Student: The target is the putative pre-16S rRNA nuclease from Desulfurobacteriaceae: MKRVMALDVGFKKIGIAVSDPLLLTANPHSIIYRKSNKETFSKLLELIEKLDVGKIIIGIPISSEGKETKMAEKIKKFALKLDSFLKERGKKIEIVFIDESYSSLEAKELCRFLGKTEKEEIDDIAAALMLKEWLKVSTMY

The starting antibody Fv, numbered sequentially along each chain, is: VH: QVQLVQSGAEVKKPGASVKVSCKASGYTSTSYLIHWVRQAPGQGLEWMGYIRISDGKTKYNEKFKGKATMTSDTSASTAYMELSSLRSDDTAVYYCARANPRRVLTLAYWGQGTTVTVSS VL: DIVMTQSPSTLSASVGDRVTITCKASQSISRLLAWYQQKPGKAPKLLISDITRLQSGVPSRFSGSGSGTEFTLTISSLQPDDFATYFCQQSLSDPWTFGQGTKLEIK

A model of the two together, with the target as the first chain:
Amino acid sequence: MKRVMALDVGFKKIGIAVSDPLLLTANPHSIIYRKSNKETFSKLLELIEKLDVGKIIIGIPISSEGKETKMAEKIKKFALKLDSFLKERGKKIEIVFIDESYSSLEAKELCRFLGKTEKEEIDDIAAALMLKEWLKVSTMY
Amino acid sequence: QVQLVQSGAEVKKPGASVKVSCKASGYTSTSYLIHWVRQAPGQGLEWMGYIRISDGKTKYNEKFKGKATMTSDTSASTAYMELSSLRSDDTAVYYCARANPRRVLTLAYWGQGTTVTVSS
Amino acid sequence: DIVMTQSPSTLSASVGDRVTITCKASQSISRLLAWYQQKPGKAPKLLISDITRLQSGVPSRFSGSGSGTEFTLTISSLQPDDFATYFCQQSLSDPWTFGQGTKLEIK
């Protein structure tokens, strides 16, 4: 089976987690420091091909305020540009959105508890927690 | 089985308020969003906003700010929507709806709707 | 706000017919489009997400297509259970918006 990749998309960094091919585990993988979209998407494409990724999940923040809505829209636009970039290169990758609320907070708390730095390790761990939750949740379709 | 059960129909006079409830059952998590959608008689669907039951965080369609107030009761797994200063054009069916947690941008589960009638 | 415009507003068809309902967005919504079915007195029912993805339990005679700003819902062979009103919906931008609906009637 193809793996599932999770992205924790921030202003400067993207945390990446991937599943095993049997969709049983969620593993922190790496952090991409954002540059141009073309450079960032090319790095994601390399990972997608290397790891045989079939689905990407992307967390979006929940907000009652306009500023948080602005961030959610930026993440959606990033994802849609990534989708276009992948399709232009013949990749059939489904991109879906999930709520990032608890998983992001849990990742930060876990990293702090373990004494890790507040930098790149947190981002990929946050992605892994989102992926873990996605793999566990039953769908009713 | 995820189910959303809404409170019964309401008849109100102009100027009154009404509070509609939406109880989630068959699933114990309260970390998801409850969306509210209205449908005026013979009309289409209008998205009003959402609330996360677990912490009461809300997002409103600007059209309904000041008219609608969304609240929640985490222990009862229930979302509420209060409509204030009712007018005849607030007459509609009000639905609550929820996404599949794995696909949060579509509304997979719907309550049966609550008809609110405002008549002089 | 992103305006979703459906055509036709009303469609008359017979059991066994192939029908197509169109939805146009006022700006690109990429693939963030869903289709719902609503019968009188009932809540809407999600049929299709992400343009083409059928919900579990939705018959295979339903299909979706399109991209960007123009989308279609197709029913390949109408059944009596399919007479209803159909709505498209975008989730790219807040507020989420629905098309005005297409009523599919028996004739």

Tutor: Every structure and binding effect we discuss is inferred by computation rather than observed.

Student: What happens to binding when the binder carries L to D at heavy-chain position 105?

Tutor: Predicted binding deteriorates sharply, so the starting design remains the incumbent. L105, in CDR-H3, rests against the target's I60, K76 and F97. With aspartate, the complex cannot be modelled reliably. A short, charged side chain probably suits this largely greasy site poorly.

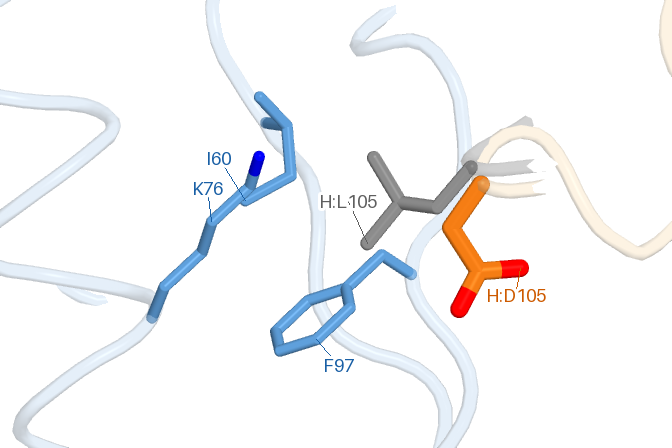
Heavy-chain L to D at position 105, with the old side chain gray, the new one orange, and target residues I60, K76 and F97 blue. Dashes in these pictures mark polar contacts in a single prediction; the text follows the consensus of the predictions, so the two can differ.

Student: Is V to F at heavy-chain position 104 predicted to strengthen or weaken binding?

Tutor: It is predicted to weaken it greatly, and valine stays. V104 lies against the target's F97 and I98 and forms a backbone-to-backbone hydrogen bond with F97. The variant has no trustworthy placement, perhaps because the ring cannot fit where the backbones approach so closely.

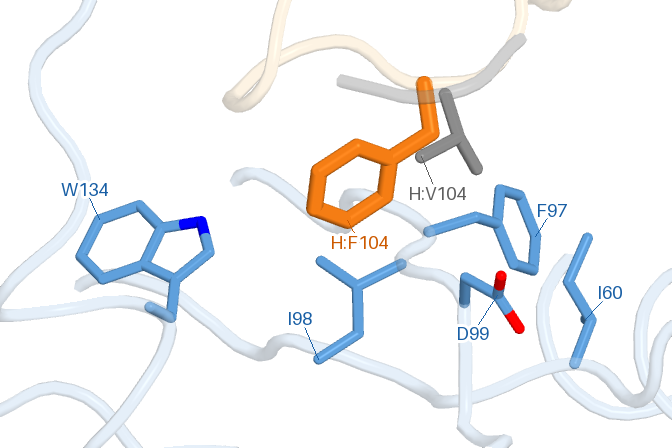
Heavy-chain V to F at position 104, overlaid on the incumbent's pose, with target I60, F97, I98, D99 and W134.

Student: Does S to L at light-chain position 93 help, hurt or make no difference?

Tutor: It is predicted to help, and this variant becomes the incumbent. The CDR-L3 serine hydrogen-bonds to the target's E73, whereas leucine leans against that residue. Covering more of its surface may be worth more than a hydrogen bond that water can replace.

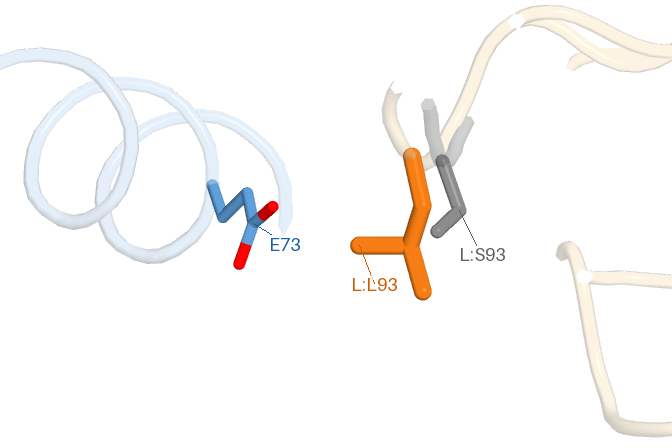
Light-chain S to L at position 93, beside target E73.

Student: What happens with S to K at heavy-chain position 31, R to Q at heavy-chain position 102 and S to G at light-chain position 30?

Tutor: Predicted binding improves, and all three carry forward. Heavy-chain K31 keeps serine's contact with target Y102 and adds a salt bridge to E106. Heavy-chain Q102 retains arginine's packing against target W134 and V137, adds hydrogen bonds with W134 involving the backbone, and both touches and hydrogen-bonds to S138. Light-chain G30 gives up most of serine's contact with target L80.

Elsewhere, light-chain L32 gains contact with target K76, and heavy-chain P101 loses target Y141. The new polar contacts may explain the gain, but no single edit can take the credit.

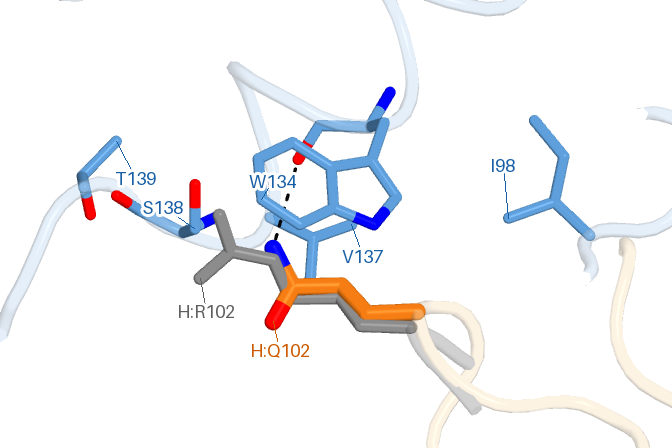
Heavy-chain R to Q at position 102, with target I98, W134, V137, S138 and T139.

Student: Should we expect R to M at heavy-chain position 52 to strengthen or weaken binding?

Tutor: The prediction is weaker binding, so arginine stays. From CDR-H2, R52 forms a salt bridge with target D99, hydrogen-bonds to S101 and the I62 backbone, and lies against Y102. Methionine merely grazes D99 and S101, suggesting that this site needs a hydrogen-bond donor.

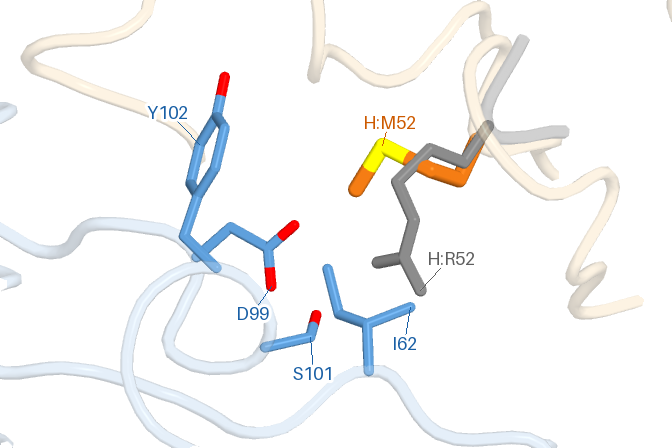
Heavy-chain R to M at position 52, with target I62, D99, S101 and Y102.

Student: How do you rate L to Y at heavy-chain position 33, R to Y at heavy-chain position 103 and L to M at light-chain position 32?

Tutor: Together they are predicted to hurt badly, and none is kept. In the incumbent, heavy-chain L33 touches target I62, and light-chain L32 touches target K76 and L80. Heavy-chain R103 pairs with target E94 and rests on V96, though near the similarly charged K55. The variant yields no dependable complex, so the blame cannot be assigned.

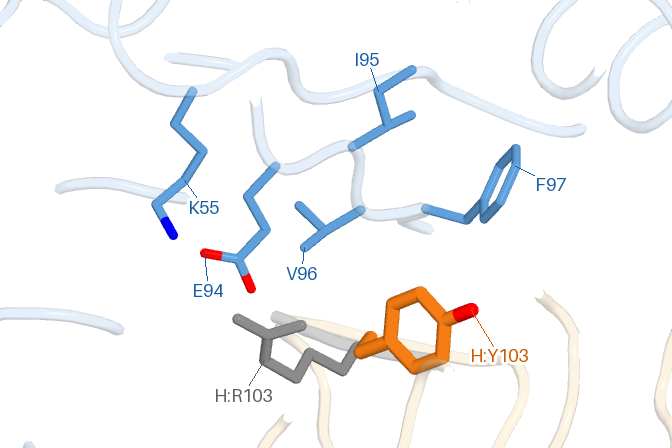
Heavy-chain R to Y at position 103, with target K55, E94, I95, V96 and F97.

Student: What happens to binding with G to W at light-chain position 30?

Tutor: It is expected to stay level, and glycine remains. Glycine only brushes target L80, while tryptophan covers A79, L80, D83 and F97 and hydrogen-bonds to D83. However, neighbouring light-chain R31 loses its packing and salt bridge with D83, so gains and losses may cancel.

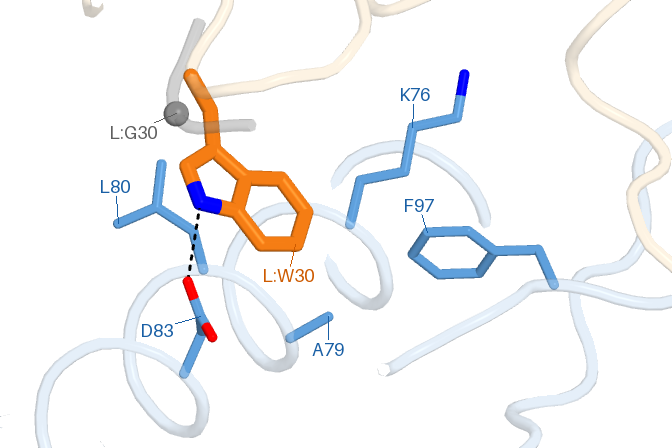
Light-chain G to W at position 30, with target K76, A79, L80, D83 and F97.

Student: Is L to V at light-chain position 32 predicted to strengthen or weaken binding?

Tutor: It is predicted to weaken it severely, so the incumbent stands. This CDR-L1 leucine sits against target K76 and L80, and with valine the binder's placement becomes uncertain. Valine is also hydrophobic but is shorter and branches nearer the backbone, so reach and shape probably matter.

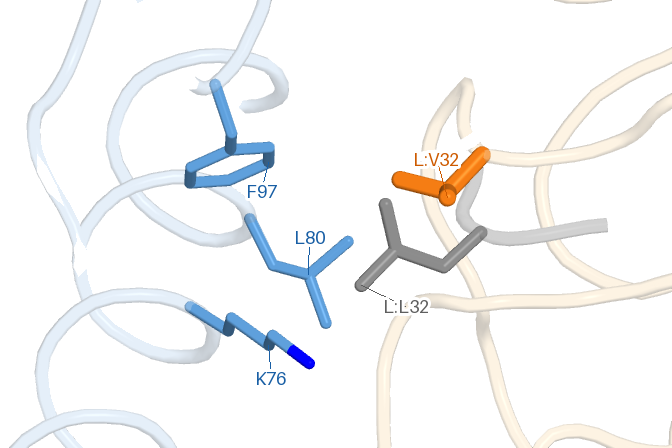
Light-chain L to V at position 32, with target K76, L80 and F97.

Student: Is R to N at light-chain position 53 helpful, harmful or neutral?

Tutor: Neutral in the prediction, and it is not adopted. The CDR-L2 arginine forms a salt bridge with target E94, which asparagine scarcely reaches. That bridge seems to contribute little, as is common for charge pairs exposed to water.

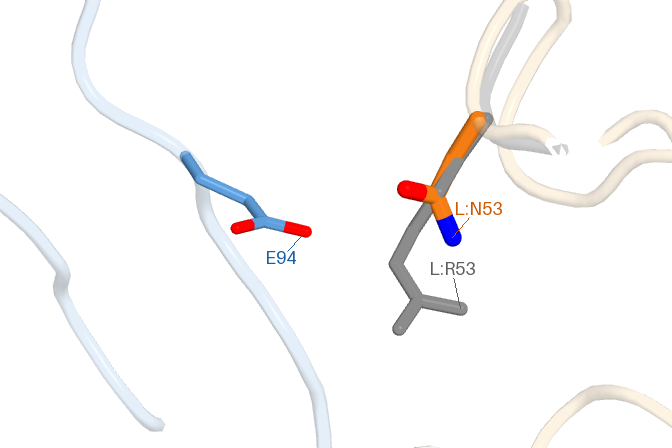
Light-chain R to N at position 53, beside target E94.

Student: What happens when the binder carries R to F at light-chain position 31?

Tutor: Predicted binding improves greatly, making this the incumbent. Arginine touches target D83 and forms a salt bridge with it, but also sits near the positive K87. Phenylalanine settles against the target's L80, D83, I95 and F97. Covering that mostly hydrophobic patch and removing the repulsion probably outweigh the lost bridge.

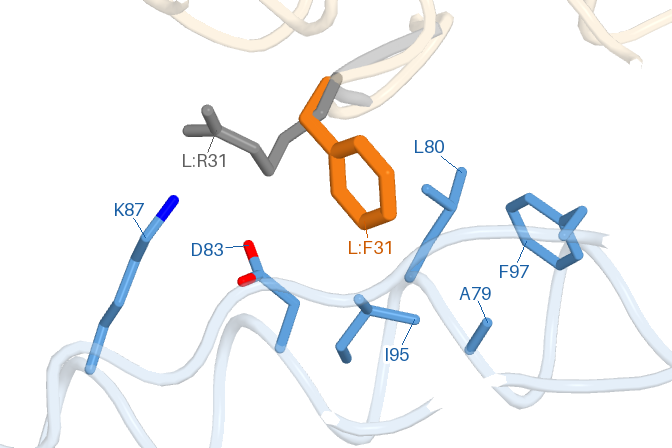
Light-chain R to F at position 31, with target A79, L80, D83, K87, I95 and F97.

Student: Does P to V at heavy-chain position 101 strengthen or weaken predicted binding?

Tutor: Neither; predicted binding stays about the same, and proline remains. Both residues rest against target V137, so either small nonpolar side chain appears adequate.

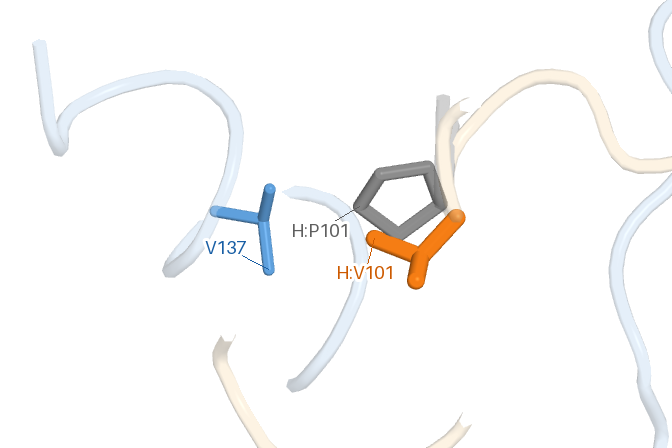
Heavy-chain P to V at position 101, beside target V137.

Student: How do you rate T to E at heavy-chain position 28?

Tutor: It is computed to be neutral and is not kept. The CDR-H1 threonine has no lasting contact with the target. Glutamate comes near the target's negative E133, and heavy-chain D55 loses its hydrogen bond to target Y102. Both changes look unfavourable, yet they apparently cost little.

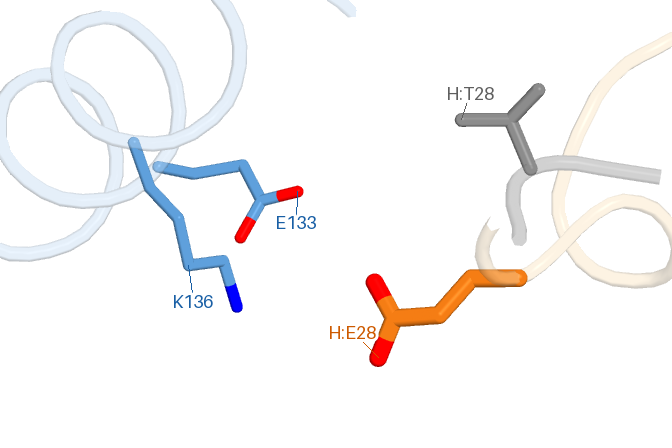
Heavy-chain T to E at position 28, with the incumbent overlaid on the variant's pose, near target E133 and K136.

Student: What happens with K to A at heavy-chain position 57, P to V at heavy-chain position 101 and R to N at light-chain position 53?

Tutor: Modelled binding stays level, so the incumbent holds. Alanine loses lysine's faint touch on target S63, valine preserves the contact with target V137, and asparagine replaces the salt bridge to target E94 with a hydrogen bond. Heavy-chain Y27 gains contact with target Y141, and heavy-chain R52 gains a hydrogen bond to the target's I62 backbone, while heavy-chain D55 loses its bond to target Y102. These exchanges seem minor or balanced.

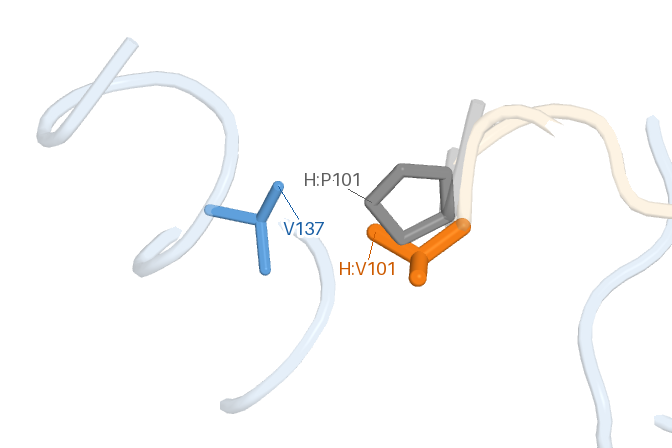
Heavy-chain P to V at position 101 in the combined variant, beside target V137.

Student: Do the heavy-chain edits T to I at position 28, K to E at position 31 and R to Y at position 52 strengthen or weaken binding?

Tutor: Neither, by prediction, and none carries forward. Position 28 makes no stable contact either way. K31 has no steady partner in this incumbent, while E31 touches target Y102. Y52 trades arginine's salt bridge to target D99 and hydrogen bond to S101 for a hydrogen bond to D99 and packing against S63. Heavy-chain R98 also gains a hydrogen bond to target Y141. Tyrosine may supply the donor that methionine lacks, though the accompanying edits could mask a cost.

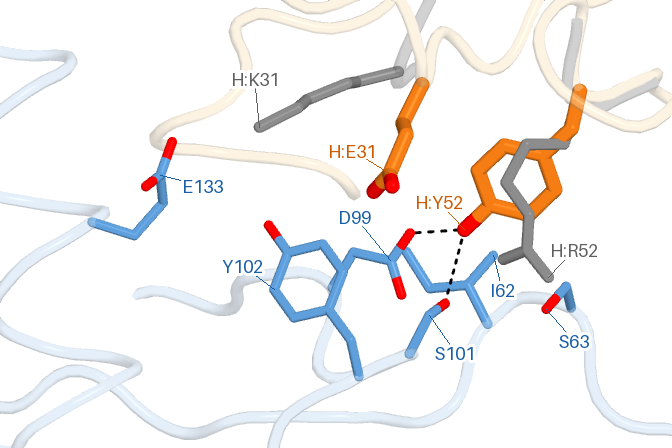
Heavy-chain R to Y at position 52 and K to E at position 31, with target I62, S63, D99, S101, Y102 and E133.

Student: Does Y to F at heavy-chain position 32 help, hurt or make no difference?

Tutor: It makes little predicted difference, and tyrosine stays. Neither ring engages the target consistently. Heavy-chain D55 again loses its hydrogen bond to target Y102, which suggests that bond is dispensable.

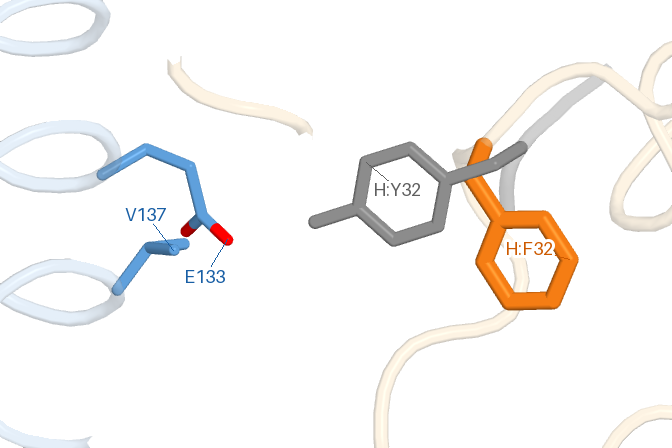
Heavy-chain Y to F at position 32, with target E133 and V137.

Student: Which design comes out best overall?

Tutor: The incumbent with heavy-chain S to K at position 31 and R to Q at position 102, plus light-chain S to G at position 30, R to F at position 31 and S to L at position 93. It is predicted to bind far better than the start, with a confidently modelled interface. Its sequence is: VH: QVQLVQSGAEVKKPGASVKVSCKASGYTSTKYLIHWVRQAPGQGLEWMGYIRISDGKTKYNEKFKGKATMTSDTSASTAYMELSSLRSDDTAVYYCARANPQRVLTLAYWGQGTTVTVSS VL: DIVMTQSPSTLSASVGDRVTITCKASQSIGFLLAWYQQKPGKAPKLLISDITRLQSGVPSRFSGSGSGTEFTLTISSLQPDDFATYFCQQSLLDPWTFGQGTKLEIK

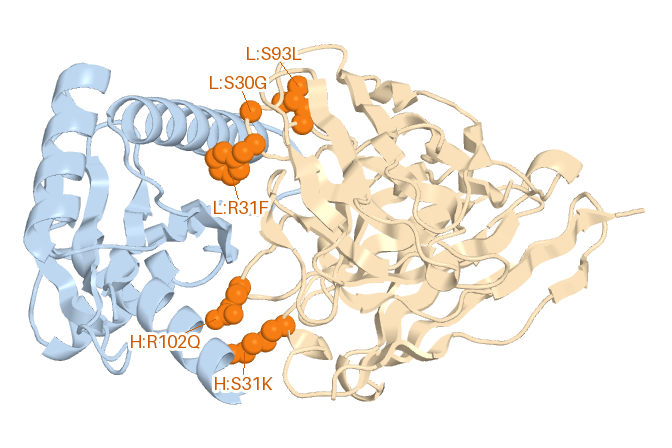
The whole final complex, with the target pale blue, the binder pale orange and side chains that differ from the start as orange spheres.

Student: What does this target want from a binder?

Tutor: The predictions favor closely fitted hydrophobic side chains over the target's I60, L80, I95, F97 and I98: valine at heavy-chain 104, leucine at heavy-chain 105 and light-chain 32, and phenylalanine at light-chain 31. Around that core, they favor leucine at light-chain 93 against target E73, and a hydrogen-bond donor such as arginine at heavy-chain 52 facing target D99. Glutamine at heavy-chain 102, beside target W134, has support only as part of a combination.

They argue against aspartate at heavy-chain 105, a bulky ring at heavy-chain 104, methionine at heavy-chain 52 and the shorter valine at light-chain 32. Heavy-chain 28, 32 and 101 and light-chain 30 and 53 tolerate the edits tried, so fit in the core appears to matter more than extra contacts around it.